# Side-chain mutations in a minibinder against inosine 5'-monophosphate dehydrogenase

A largely helical protein surface that mixes hydrophobic, polar and charged groups poses a chemical problem: a binder must cover the nonpolar parts while compensating any polar group it removes from water. Here the surface belonged to inosine 5'-monophosphate dehydrogenase from the PVC group, and the binder was a 66-residue minibinder. All structures and binding outcomes below were computed by a model, and none was measured.

Target sequence: MSRLKQNESITHIMSKDLQTINSQTPLSTVGKIFAESGFHHLPVVSGEKLVGIVSFVDLMRVSFKDSFGVTAQQTVYDVLDRTLDVEAIMTKNPVTVCSNDTIKHAASILARGDFHALPIVGDDQQLLGLVTSADLINYLLEQY

Starting binder: SAQDIQTKNLLEYLDFILKEKIRRFIDADEARRLLDEVRRVRDEYRRSGSTAGLSSLMRRVYELIQ

The binder met the target through its first and third helices. Each mutant was made from, and compared with, the best design so far, called the parent. All mutations were in the binder.

(1) Ala2 to Asn was combined with Asn9 to Leu in helix 1. Ala2 had grazed target Thr75, while Asn9 had hydrogen-bonded to the Gly31 backbone and Tyr77 and rested against Ala35, Phe56 and Met60. The mutant ranked far lower, with no reliable bound structure. Leucine cannot make those hydrogen bonds, a plausible cause, although the pairing obscured each mutation's share.

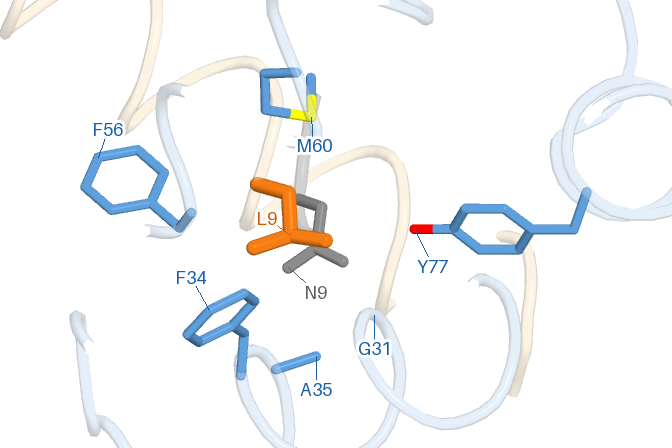
Asn9 to Leu near target Gly31 and Tyr77, with the old side chain gray, the new one orange and target residues blue. Here and below, any dashes link polar atoms that lie close in one sampled model; the text counts only contacts that most of the models share.

(2) Leu10 to Asp changed a residue lying against target Met60, Phe64 and Ser67. Predicted binding was much weaker, and the binder could not be placed confidently. Burying a negative charge beside hydrophobic groups was probably costly.

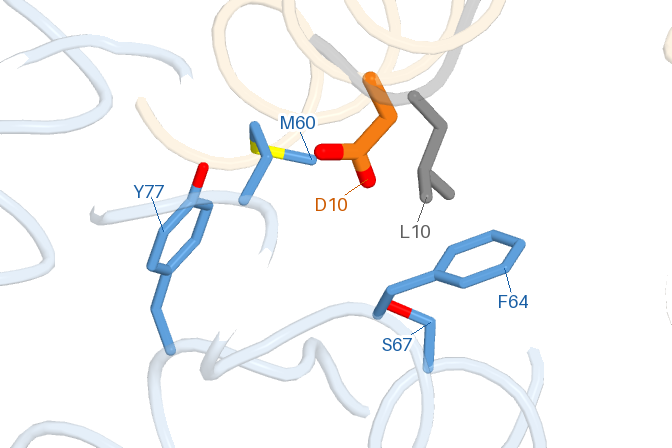
Leu10 to Asp, overlaid on the parent's pose, with target Met60, Phe64 and Ser67.

(3) Leu14 to Met altered a contact with target Phe64. This mutant ranked higher and became the parent. Met14 kept the contact, and binder Val61 now reached the same ring. The flexible, unbranched methionine may have let the helices settle more closely around it.

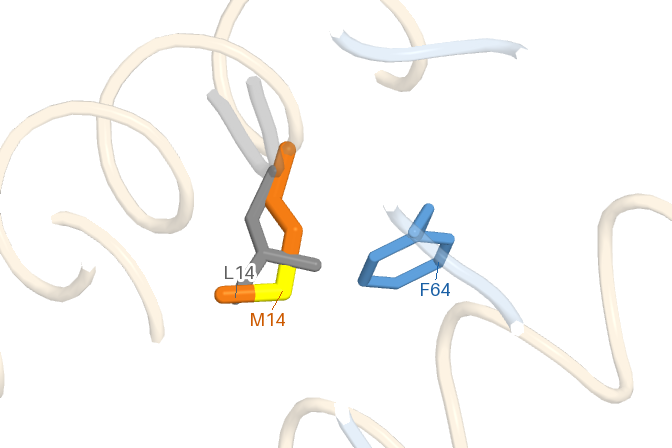
Leu14 to Met beside target Phe64.

(4) Ile5 to Thr accompanied Tyr13 to Val. Ile5 had touched target Lys32, Ala35 and Tyr77, and Tyr13 had covered Phe56, Met60 and Phe64. The pair ranked far lower and yielded no dependable complex. Both mutations removed nonpolar surface, which likely mattered, but neither was tested alone.

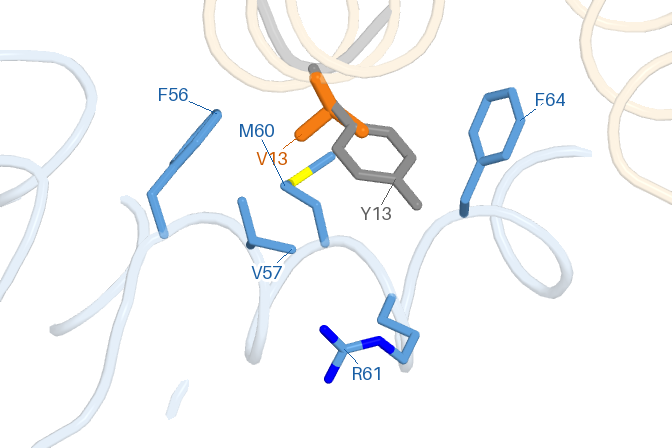
Tyr13 to Val, overlaid on the parent's pose, with target Phe56, Met60 and Phe64.

(5) Ile17 to Glu replaced a residue without consistent target contact. Predicted binding was stronger, and the mutation was carried forward. Glu17 formed a salt bridge with target Arg61, which binder Tyr13 now also touched. Pairing opposite charges apparently extended the interface.

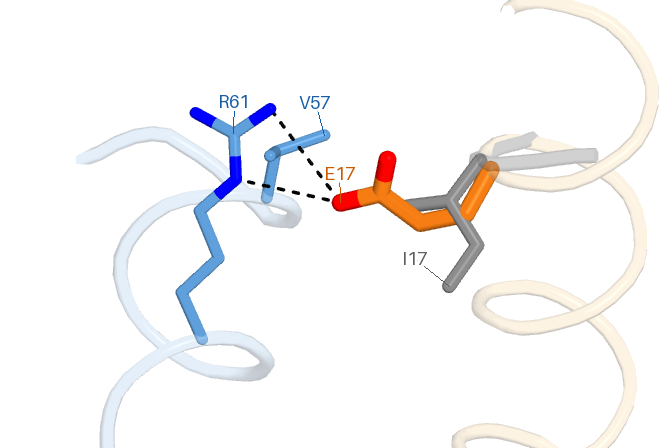
Ile17 to Glu with target Val57 and Arg61.

(6) Asn9 to Met exchanged the amide bonded to target Gly31 and Tyr77 for a longer, nonpolar side chain. The mutant ranked far below the parent. Met9 still touched Ala35, Phe56 and Met60 but made neither hydrogen bond. Binder Gln3 and Gln6 lost target Thr75, and binder Ile5 lost Tyr77, suggesting that the start of the helix had shifted.

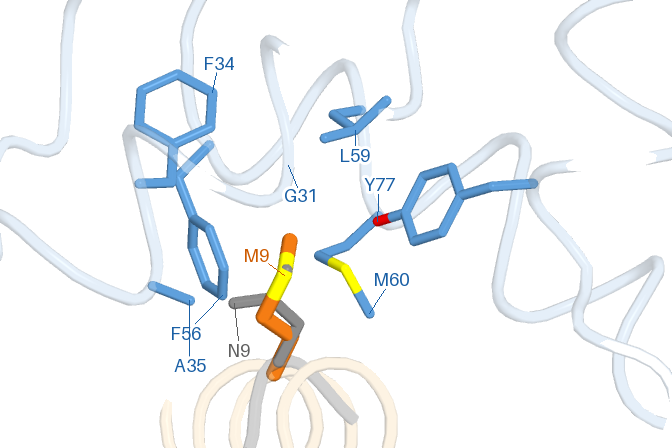
Asn9 to Met among target Ala35, Phe56 and Met60.

(7) Ile65 to Leu moved a branch point in a helix 3 side chain touching target Phe64. Weaker binding was predicted. Leu65 retained that contact, yet helix 1 lost contacts with target Thr75 and Tyr77. The local packing did not explain this distant effect.

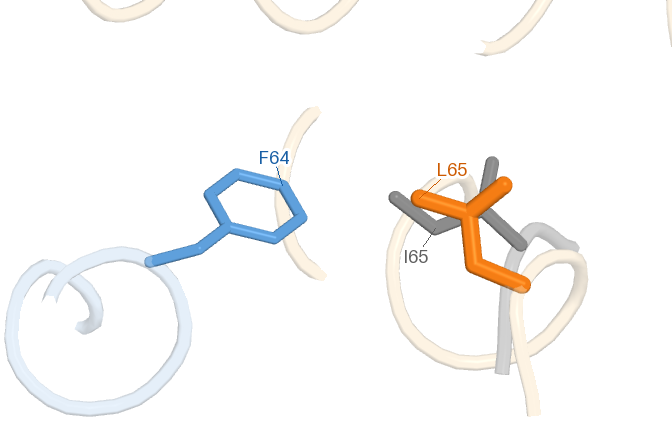
Ile65 to Leu beside target Phe64.

(8) Asn9 to Asp turned the amide linking target Gly31 and Tyr77 into a similarly sized carboxylate. It ranked lower. Asp9 touched only Phe56 and Met60, and binder Ile5 moved from target Lys32 and Ala35 toward Met60 and Val76. Shape alone seemed insufficient, perhaps because aspartate adds charge and lacks a hydrogen-bond donor.

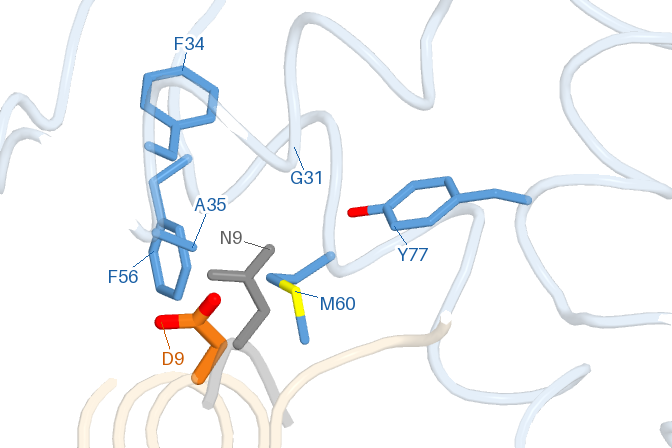
Asn9 to Asp with target Gly31, Phe56, Met60 and Tyr77.

(9) Ile5 to Glu placed an acid where isoleucine had met target Lys32, Ala35 and Tyr77. Predicted binding weakened. Glu5 kept Lys32 and Ala35, lost Tyr77 and lay near target Glu36. Repulsion between the acids and reduced packing probably outweighed any attraction to the lysine.

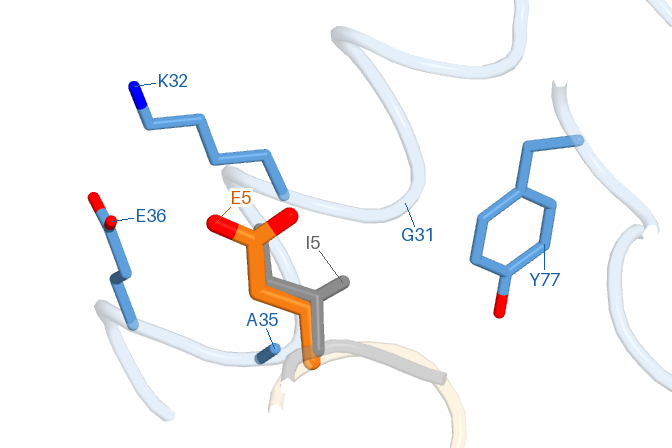
Ile5 to Glu with target Lys32, Ala35, Glu36 and Tyr77.

(10) Asn9 to Phe put an aromatic ring in place of the hydrogen-bonding partner of target Gly31 and Tyr77. The mutant ranked much lower, and its placement was uncertain. The ring could not replace those bonds and may also have been too bulky.

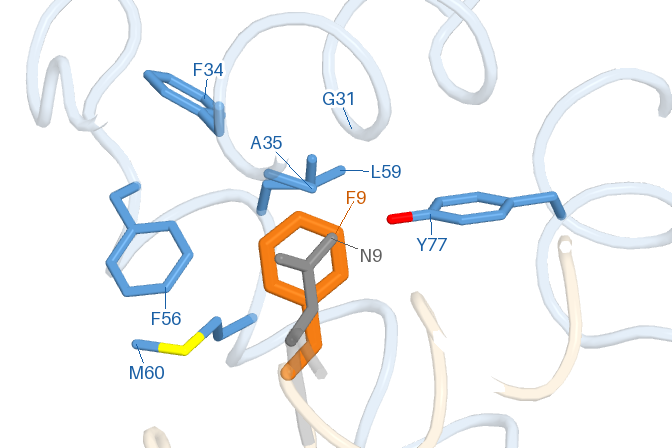
Asn9 to Phe among target Gly31, Phe34, Phe56 and Tyr77.

(11) Ala2 to Met was paired with Leu10 to Asn. Ala2 had only brushed target Thr75, whereas Leu10 had contacted Met60, Phe64 and Ser67. The mutant ranked higher, and both mutations entered the parent. Met2 reached target Ser28 and Tyr77, while Asn10 stayed against Phe64 and hydrogen-bonded to Ser67. Binder Ile5 and Gln6 gained target Glu36 and Ser67, respectively, although binder Tyr13 lost Arg61 and binder Ile65 lost Phe64. The added packing, the neutral hydrogen-bonding amide or both could have been responsible.

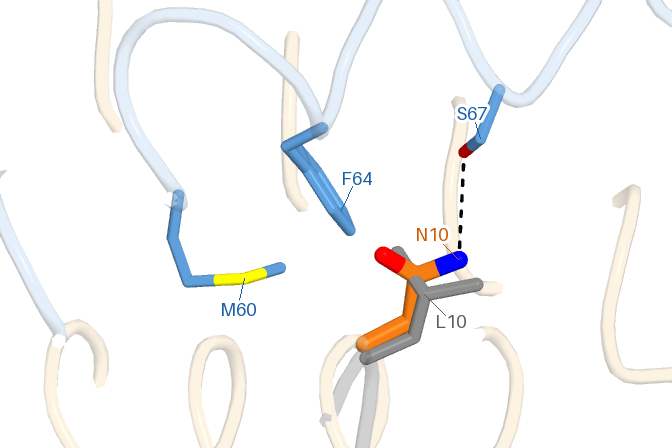
Leu10 to Asn with target Met60, Phe64 and Ser67.

(12) Met2 to Phe and Met14 to Ser were made together. Met2 had lain against target Ser28 and Tyr77, and Met14 against Phe64. Predicted binding was far weaker, with no well-defined complex. A rigid ring may have fitted poorly at position 2, or serine may have left Phe64 partly uncovered; the effects were not separated.

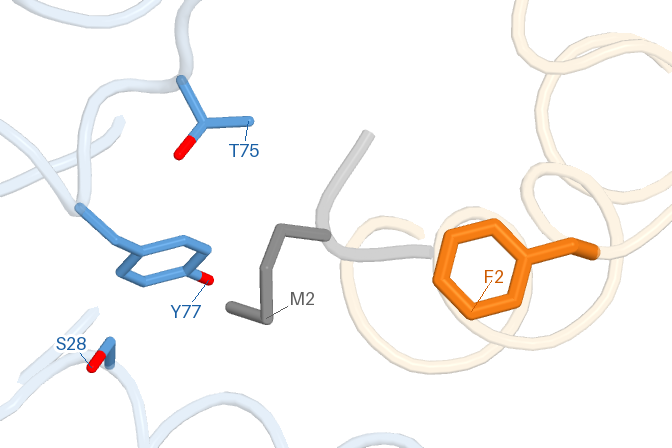
Met2 to Phe, overlaid on the parent's pose, with target Ser28, Thr75 and Tyr77.

(13) Gln3 to Leu changed a residue resting on target Thr75. The ranking was essentially unchanged, so the parent kept Gln3. Leucine made the same contact, suggesting that the amide was dispensable here.

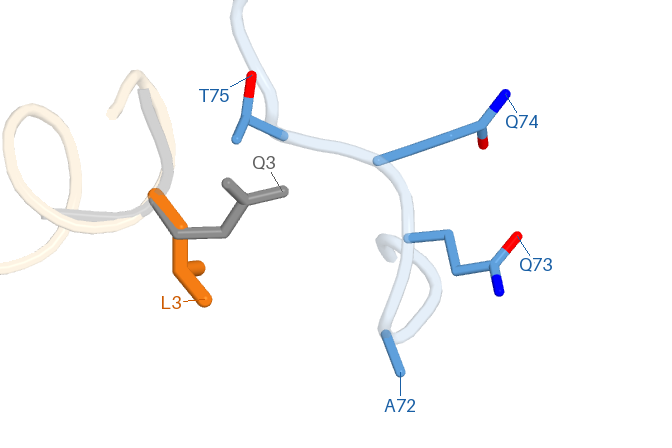
Gln3 to Leu beside target Ala72, Gln73, Gln74 and Thr75.

(14) Asn9 to Leu, this time alone, replaced the amide bridging target Gly31 and Tyr77. The mutant ranked lower. Leu9 fitted against Gly31, Phe34, Ala35, Phe56 and Met60, while binder Ile5 lost target Glu36 and Tyr77. Broader nonpolar contact apparently did not repay the missing hydrogen bonds.

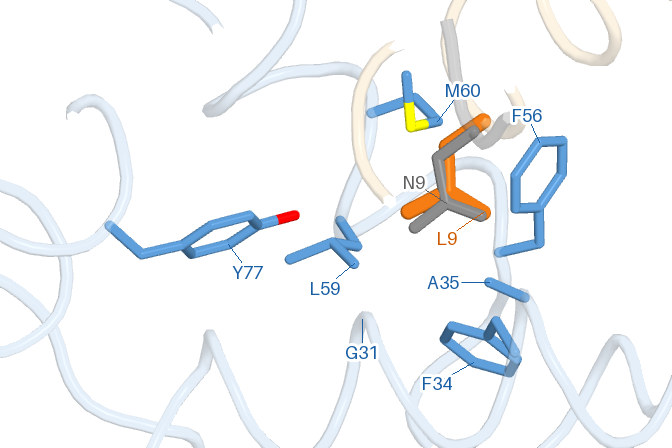
Asn9 to Leu among target Gly31, Phe34, Ala35, Phe56 and Met60.

(15) Asn9 to Val introduced a short, branched side chain at the same Gly31 and Tyr77 site on the target. Much weaker binding was predicted, and no trustworthy arrangement emerged. Valine offered no polar group and probably too little reach to pack as leucine had.

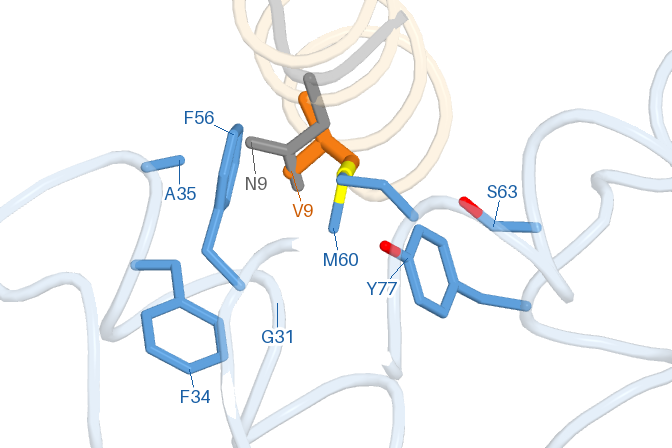
Asn9 to Val with target Gly31, Phe56, Met60 and Tyr77.

(16) Asn9 to Glu made the partner of target Gly31 and Tyr77 longer and acidic. This mutant ranked far lower. Glu9 still hydrogen-bonded to Tyr77 but merely touched Gly31. Binder Ile5 and Gln6 lost contacts, although binder Gln3 gained a hydrogen bond to the target's Ala72 backbone. Losing the Gly31 bond while burying a charge was the likely penalty.

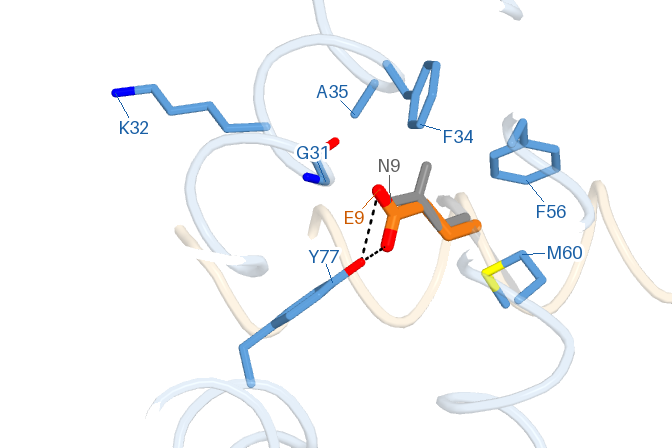
Asn9 to Glu with target Gly31, Phe56, Met60 and Tyr77.

(17) Glu12 to Trp replaced a residue that had hydrogen-bonded to target His40 and leaned on Phe56. Predicted binding was far weaker. Trp12 touched Phe56 and Val57 without bonding to His40, and binder Tyr13 lost Phe56. Besides removing a polar contact, the large ring may have displaced its neighbor.

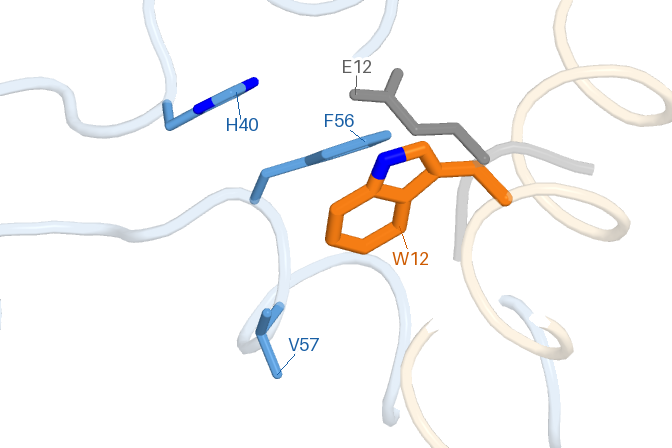
Glu12 to Trp with target His40, Phe56 and Val57.

Mutant 11 was the best design overall and ranked far higher than the start, with a confidently predicted interface. It carried Ala2 to Met, Leu10 to Asn, Leu14 to Met and Ile17 to Glu.

Final binder: SMQDIQTKNNLEYMDFELKEKIRRFIDADEARRLLDEVRRVRDEYRRSGSTAGLSSLMRRVYELIQ

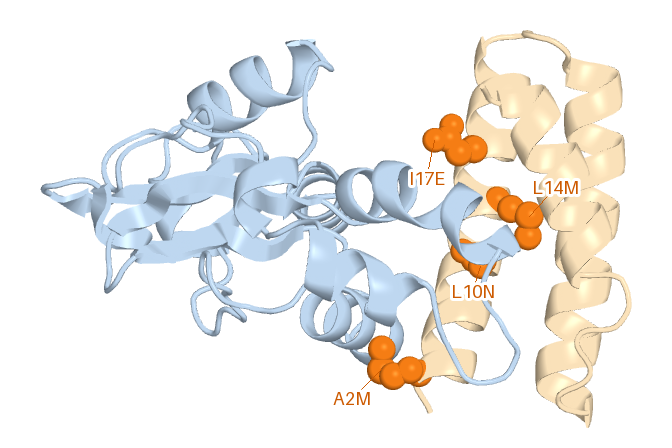
The final complex, with the target pale blue, the binder pale orange and side chains differing from the start as orange spheres.

The predictions favored a binder that combined specific hydrogen bonds with hydrophobic cover. On helix 1, Asn9 bridged target Gly31 and Tyr77 and outranked every replacement tried, while Gln6, Asn10 and Glu12 bonded to the target's Val76 backbone, Ser67 and His40, respectively. Binder Tyr13, Met14 and Phe16 covered the target patch of Phe56, Val57, Met60 and Phe64. From helix 3, Met58, Arg59 and Tyr62 gathered around target Phe68, although these positions were never varied.

Toward the edges, the predictions favored nonpolar Ile5 and, in combination with Asn10, flexible Met2, while position 3 accepted either glutamine or leucine. They also favored an acid at position 17, although its salt bridge to target Arg61 was not among the final contacts. They disfavored acids at positions 5, 9 and 10, nonpolar replacements for Asn9, tryptophan at position 12 and leucine at position 65. Shrinking Tyr13 or Met14 also appeared unfavorable, though that evidence came only from double mutants.